# Editing a helical minibinder against a nuclear transport factor 2 family protein

The binder covered a surface built mostly of β-strands on a nuclear transport factor 2 family protein from Flavobacteriaceae. Hydrophobic side chains lay there among polar and charged ones. All effects on binding described here, like the structures behind them, came from computational prediction rather than experiment.

Target sequence: MTKINIQADCNNAPKKEFLKDFNIAFASADTDFLLNHVDENIQWTIYGDKKIEGKKHFEKAILEMKNYVADEMNIFTIITHGVEAAVNGSMKIKDSIYNFCDIYQFKSLGVKPLQKCILMLSKKIRP

Starting binder, 87 residues: SKELEKKLKKKVKEIMKRVGKNPELAEDAKRAEALVEELEKTKDPEEREILINEIGAIMGLVMLEGGFSEKEVEEFFKLLVEIIQSQ

The two are predicted to dock like this:
């Protein structure tokens, strides 16, 4: 089970609460939650790796995540402006620590669905 | 490296100048600039990576809301990854 540490203040802001839940779902491989909250035309850019376009390809990519459930996730900061938002944190998966930041774009001024995500992920080998 | 960190500081200032008419974006860019100064004073690699990713989150948001392209955000991320890898 993923240990969750939230340092970010969501301030009862619906978008911040959603991004907290979305990142927790990502860390715990809750693929149903992820799929139900992205647009049909979701664009997912993983910096230095690949770009995933469309909900069908997004589903395929996140199903592979079930083999990489994080033991721990930290969420340090959540920031929102209009339809854009950003999160940074860390995940421990097996013997590796990944520090990350994600940039999000919502389809509208509402909370869901997500239209775009740009992830920067850095891997460290645990000492 | 110190050279890469100077490049980062310069790049954050360039971005801040480009978005300076929007007070919320300018405030966020100034926060990121302070984190770059903190990064210069931080020696622990793990603490440095957390700072770098926070800078990435803030500036990535500032850039997209400020009308920068996704490609420009990726180029900024490239600089951040270079700093991480130079440790």
């Amino acid at each position: 089970m993923t240990k969750i540490n939230i340092q970010a203040d969501c301030n009862n802001a619906p978008k911040k609460e959603f991004l907290k839940d979305f990142n927790i779902a990502f860390a715990s491989a809750d693929t149903d939650f992820l799929l139900n909250h992205v647009d049909e035309n979701i664009q997912w850019t993983i910096y230095g790796d690949k770009k995933i376009e469309g909900k069908k390809h997004f589903e395929k990519a996140i199903l592979e995540m079930k083999n990489y459930v994080a033991d721990e996730m930290n969420i340090f900061t959540i920031i929102t402006h209009g339809v854009e938002a950003a999160v940074n944190g860390s995940m421990k998966i097996k013997d590796s620590i990944y520090n990350f930041c994600d940039i999000y774009q919502f389809k509208s001024l509402g909370v869901k669905p997500l239209q775009k995500c740009i992830l920067m992920l850095s891997k460290k080998i645990r000492p | 490296s110190k050279e890469l960190e100077k490049k980062l500081k310069k790049k954050v200032k360039e971005i801040m100048k480009r978005v300076g008419k929007n007070p919320e974006l300018a405030e966020d860019a100034k926060r990121a600039e302070a984190l770059v100064e903190e990064l210069e004073k931080t020696k622990d690699p793990e603490e440095r990576e957390i700072l770098i990713n926070e800078i990435g989150a803030i500036m990535g948001l500032v850039m997209l809301e400020g009308g920068f392209s996704e490609k420009e955000v990726e180029e900024f991320f490239k600089l951040l990854v270079e700093i991480i890898q130079s440790q």

At the start, binder helix 3 lay across the strands bearing target Ile79, Ala86 and Cys101. Helix 4 covered target Tyr47, Ile118 and Met120, while helix 2 reached target His81. Each design was made by editing the best binder so far, called the reference, and was compared with it.

## 1. Asn22Asp and Asn53His

The design with Asn22Asp and Asn53His ranked better than the starting binder. Binder position 22, in a loop, had no lasting contact with the target before or after. On helix 3, Asn53 had rested against target Asn99 and Phe100 and hydrogen-bonded to the Cys101 backbone. His53 lay against these residues and target Met120, with hydrogen bonds to the Asn99 backbone and Ser122. A ring offering both packing surface and polar atoms was the likelier source of the gain, though neither edit was tested alone. Both were carried forward.

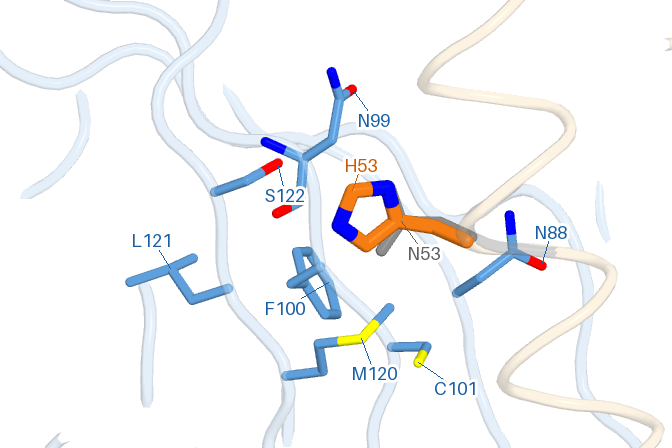
Asn53His, with the old side chain in gray, the new one in orange and target residues including Asn99, Met120 and Ser122 in blue. Here and below, any dashes link polar atoms that lie close in one sampled model; the discussion ignores those that don't recur across predictions.

## 2. Ile50Tyr and Gly60Phe

Together, Ile50Tyr and Gly60Phe scored far below the reference. On helix 3, Ile50 had leaned on target Phe76, and Gly60 had grazed target Ile103. The edited binder could not be placed reliably, so its contacts offered no explanation. Either aromatic ring may have been too bulky for the space against the strands.

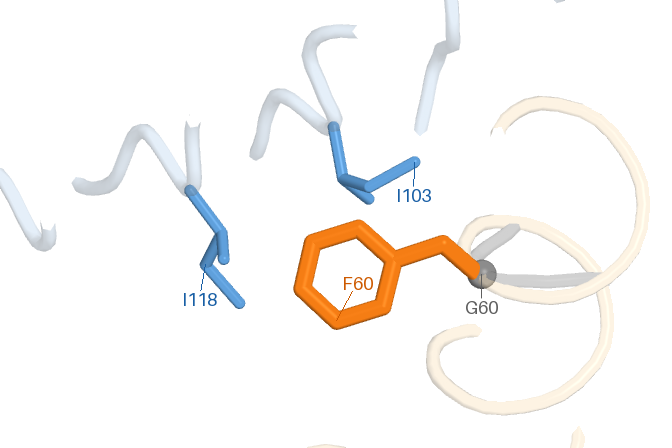
Gly60Phe beside target Ile103 and Ile118, with the variant superimposed on the reference pose.

## 3. Glu70Asp

Glu70Asp was predicted to impair binding. From helix 4, Glu70 had hydrogen-bonded to target Thr45, touched Ile118 and formed a salt bridge with Lys116. Asp70 kept only the salt bridge, and some contacts elsewhere were exchanged. Since the charge was unchanged, the position probably needed the reach of glutamate's extra methylene group.

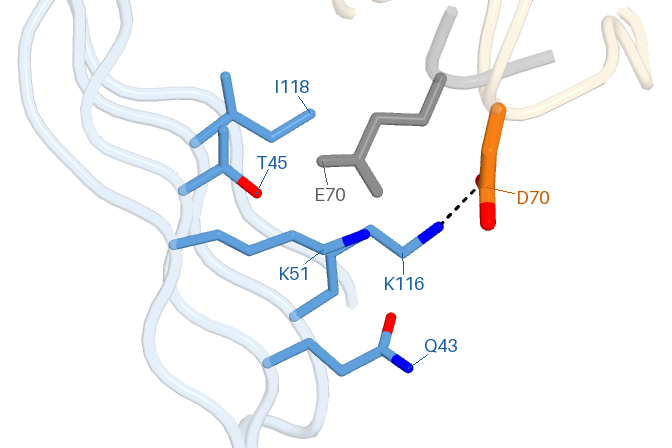
Glu70Asp among target Thr45, Lys51, Lys116 and Ile118.

## 4. Gly56Asp

With Gly56Asp, the binder ranked far worse. Gly56, on helix 3, had only brushed target Cys101 and Ile103. Asp56 pressed against Cys101 and the binder shifted, losing the salt bridge from its Glu46 to target Lys124 and the hydrogen bond from its His53 to the target Asn99 backbone. This close, largely nonpolar spot seemed to accommodate a carboxylate poorly.

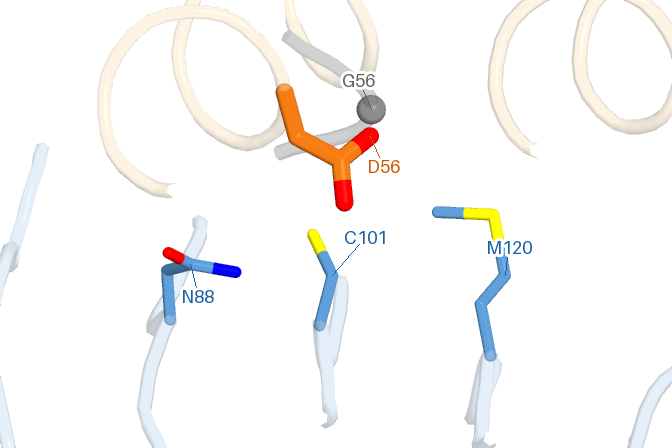
Gly56Asp with target Asn88, Cys101 and Met120.

## 5. Leu80Phe

The helix 4 edit Leu80Phe was predicted to destabilize the complex greatly. Both side chains packed against target Met120, but binder His53 now lost its contact with that methionine. The links from binder Glu46 to target Lys124 and from binder Glu70 to target Thr45 also lost their salt bridge and hydrogen bond, respectively. The rigid ring may have disturbed the shared packing around Met120.

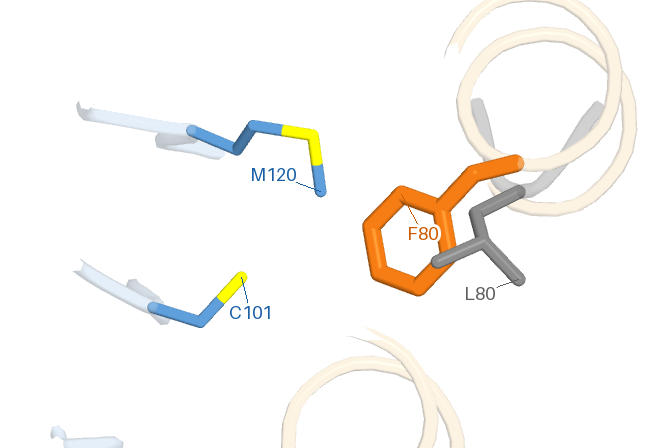
Leu80Phe next to target Cys101 and Met120.

## 6. Glu24Asp and Ala57Lys

Combining Glu24Asp with Ala57Lys gave a design that scored far below the reference. On helix 2, the shorter Asp24 lost the hydrogen bond to target His81. On helix 3, Ala57 had made only glancing contacts, whereas Lys57 hydrogen-bonded to target Thr77 and Asn88 and lay against Ile79, Ala86 and Val87. Binder Glu54, Ile58 and Leu61 each lost packing, so lysine may have made its contacts at its neighbours' expense. The two edits' effects could not be separated.

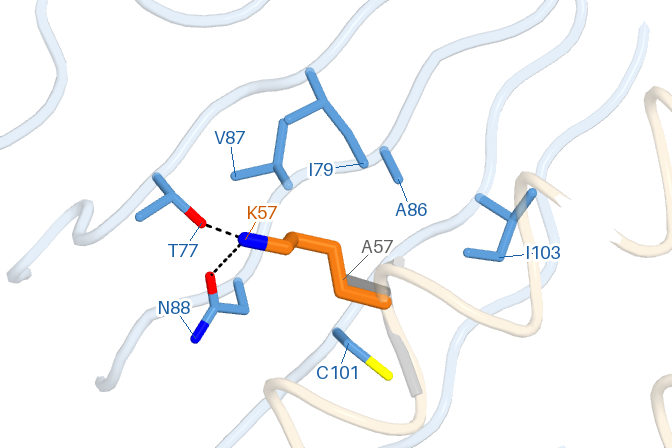
Ala57Lys facing target Thr77, Ile79, Ala86 and Asn88.

## 7. His53Asn and Leu61Phe

The pair His53Asn and Leu61Phe ranked far worse than the reference. Asn53 resumed its original contacts, giving up target Met120 and Ser122. Farther along helix 3, Leu61 had nestled among target Ile79 to His81 and Glu84 to Ala86, and Phe61 kept this patch except for Ala86. Both the loss of histidine and a poorer fit of the flat phenyl ring could have contributed.

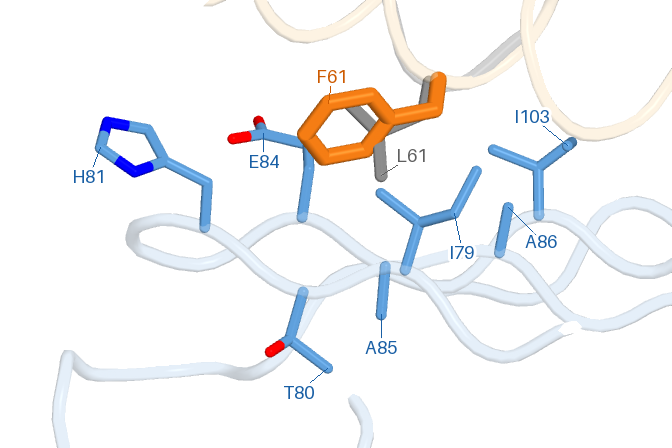
Leu61Phe amid target Ile79, His81, Glu84 and Ala86.

## 8. Glu49Asp and Gly60Phe

Glu49Asp with Gly60Phe was predicted to impair binding severely. On helix 3, Asp49 kept the hydrogen bond to target Asn99 and added one to Ser122, while Phe60 met target Cys101, Ile103 and Met120. However, binder Glu70 lost its bonds to target Thr45 and Lys116, and binder Asp28 its bond to target His81. Gly60Phe, shared with design 2, was the likelier cause, perhaps acting as a wedge, but it was never tried alone.

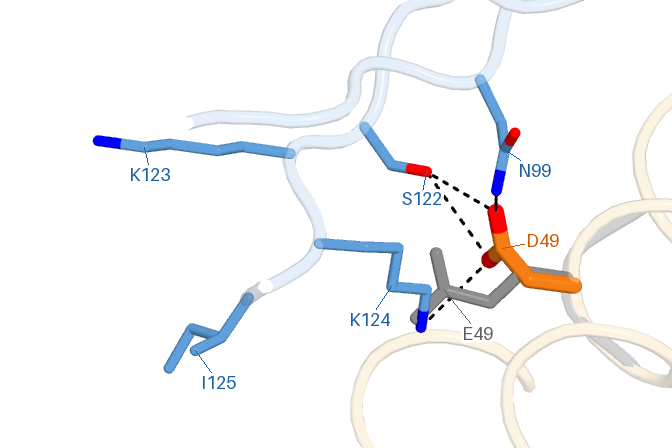
Glu49Asp near target Asn99, Ser122 and Lys124.

## 9. Glu24Val

Glu24Val left the ranking about the same and was not kept. Valine stayed against target His81 but could not make glutamate's hydrogen bond. That bond apparently added little, or nonpolar contact made up for it, which pointed tentatively to Ala57Lys as the main problem in design 6.

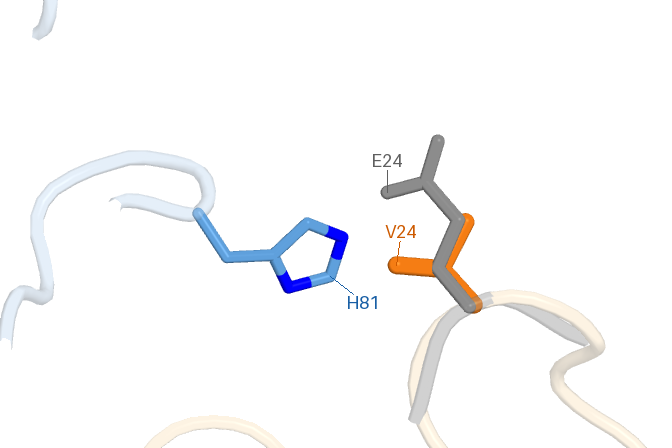
Glu24Val alongside target His81.

## 10. Glu74Met and Val81Met

Glu74Met and Val81Met, both on helix 4, were together predicted to stabilize the complex. Glu74 had touched target Tyr47 and paired with Lys51. Met74 spread over target Thr45, Tyr47 and Ile118, and binder Glu70 took over the salt bridge to Lys51. Met81 retained valine's contacts with target Tyr47 and Met120 and extended to Ser122. Long, flexible, nonpolar side chains appeared to suit the surface around Tyr47, although each edit's share was unknown. Both entered the reference.

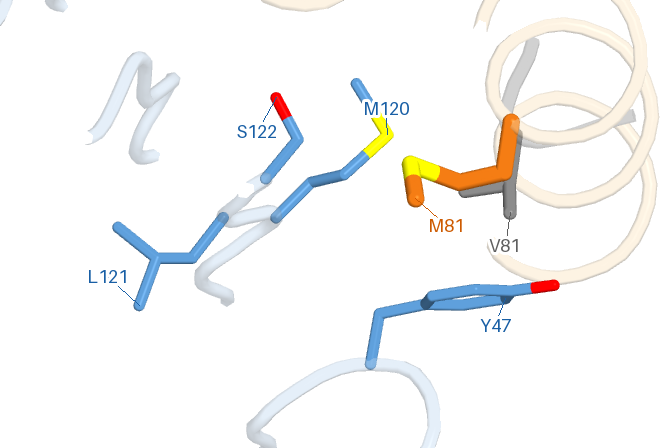
Val81Met with target Tyr47, Met120, Leu121 and Ser122.

## 11. Leu61His

On its own, Leu61His scored far below the new reference. Leucine's packing around target Ile79 and Ala86 disappeared, and His61 only skimmed target Asn88 and Asn99, which suggested a relocated binder. Binder Glu24 also lost touch with target His81. The polar ring was probably a poor substitute for an aliphatic anchor.

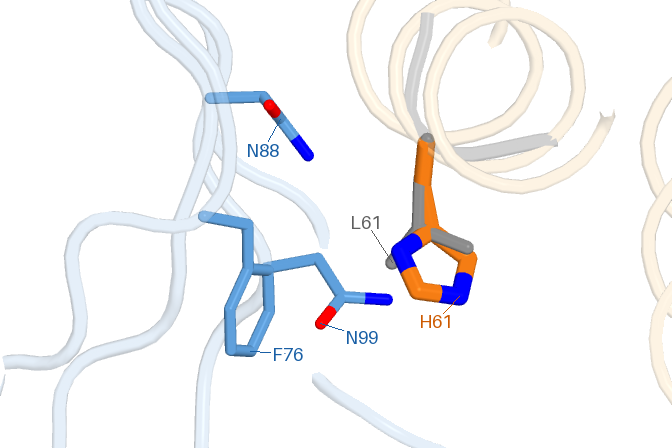
Leu61His near target Phe76, Asn88 and Asn99, with the old binder superimposed on the new pose.

## 12. Ile50Val

The Ile50Val design scored about level with the reference, which retained isoleucine. Valine sat against target Phe76 as isoleucine had. A slightly smaller branched side chain seemed sufficient for this contact.

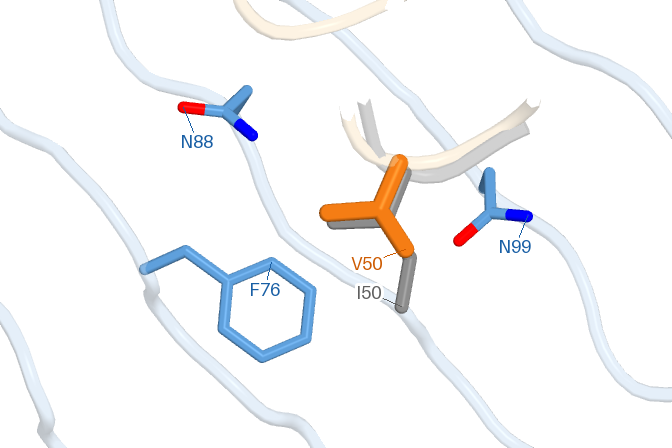
Ile50Val beside target Phe76, Asn88 and Asn99.

## 13. Leu61Ile and Leu80Tyr

Introducing Leu61Ile and Leu80Tyr made the binder rank far worse. The leucines had packed on the target's Ile79 patch and Met120, respectively, but no dependable pose emerged to show what their replacements did. Tyrosine may have repeated the difficulty of phenylalanine at position 80, and isoleucine's different branching may also have mattered.

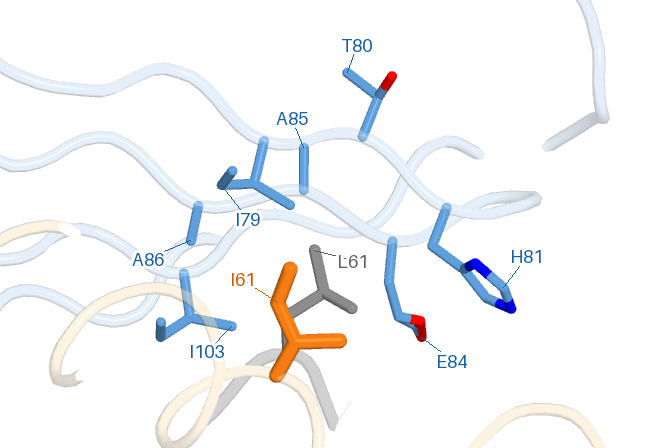
Leu61Ile with target Ile79, Thr80, Ala85 and Ala86.

## 14. Glu54Ile

Glu54Ile scored below the reference. From helix 3, Glu54 had hydrogen-bonded to target Thr77 and rested on Asn88, whereas Ile54 scarcely reached either. These polar target residues were probably better served by a longer side chain able to accept a hydrogen bond.

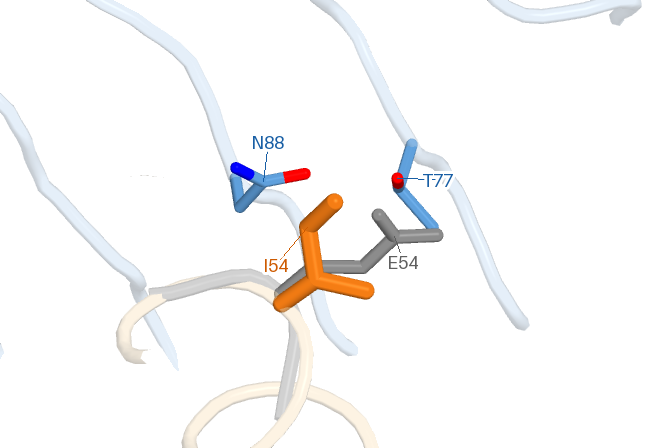
Glu54Ile opposite target Thr77 and Asn88.

## 15. His53Leu and Phe77Val

His53Leu plus Phe77Val was predicted to destabilize the complex greatly. Leu53 preserved much of histidine's packing but none of its hydrogen bonds to target Ser122 and the Asn99 and Cys101 backbone. On helix 4, Phe77 had spanned target Tyr47, Cys101, Ile103, Ile118 and Met120, while Val77 reached only Tyr47 and Met120. Lost hydrogen bonds, reduced hydrophobic coverage or both could have explained the drop.

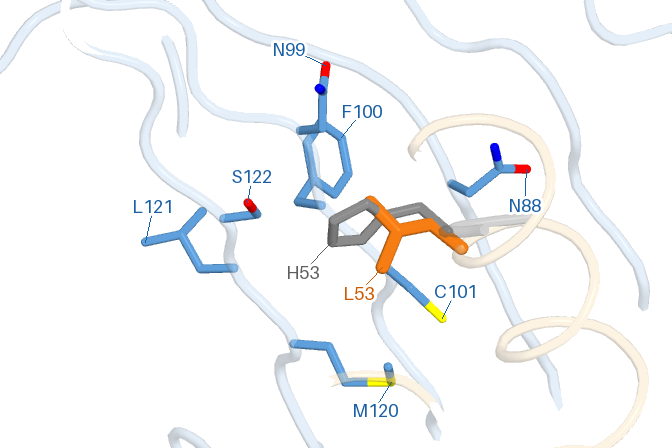
His53Leu among target Asn99, Phe100, Cys101, Met120 and Ser122.

## 16. Glu65Arg

Glu65Arg was predicted to improve binding. On helix 3, Glu65 had touched target His81 and Glu84, placing two negative charges close together. Arg65 kept that packing, formed a salt bridge with Glu84 and hydrogen-bonded to the His81 backbone. Nearby, binder Leu64 gained contact with target Lys116, and binder Leu61 lost target Thr80. Turning repulsion into attraction most likely explained the gain, and the edit was kept.

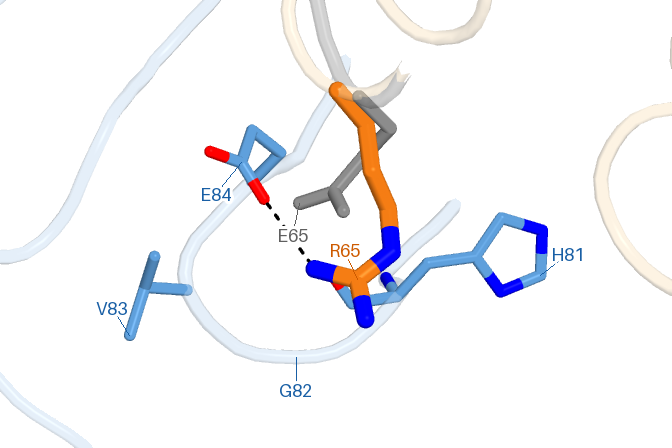
Glu65Arg next to target His81, Gly82, Val83 and Glu84.

## The final design and what this target wants

Design 16 was the best overall, carrying Asn22Asp, Asn53His, Glu65Arg, Glu74Met and Val81Met. It ranked far better than the start, and its interface was predicted with confidence.

Final sequence: SKELEKKLKKKVKEIMKRVGKDPELAEDAKRAEALVEELEKTKDPEEREILIHEIGAIMGLVMLRGGFSEKEVMEFFKLLMEIIQSQ

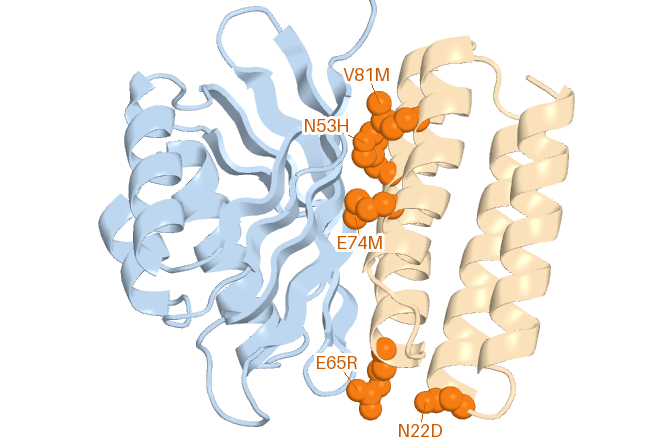
The final complex, with the target in pale blue, the binder in pale orange and side chains that differ from the start as orange spheres.

On binder helix 3, the predictions favored leucine at 61 against target Ile79 and Ala86, and histidine at 53, where it could both pack and hydrogen-bond around target Asn99 and Ser122. They preferred glutamate at 54 near target Thr77 and Asn88, and a positive arginine at 65 opposite target Glu84.

On helix 4, they favored glutamate at 70, long enough to reach target Thr45 as well as Lys116. The best design covered target Tyr47, Ile118 and Met120 with a hydrophobic face of Met74, Phe77, Leu80 and Met81, though of these only position 80 was edited alone. Elsewhere, binder positions 24 and 50 tolerated valine.

The predictions argued against aspartate at binder positions 56 and 70, isoleucine at 54, histidine at 61 and phenylalanine at 80. Less certainly, because the edits came in pairs, they favored keeping Ala57 and Gly60 small and Phe77 large. Added bulk appeared useful where it extended existing packing, and harmful where it displaced the binder's other contacts.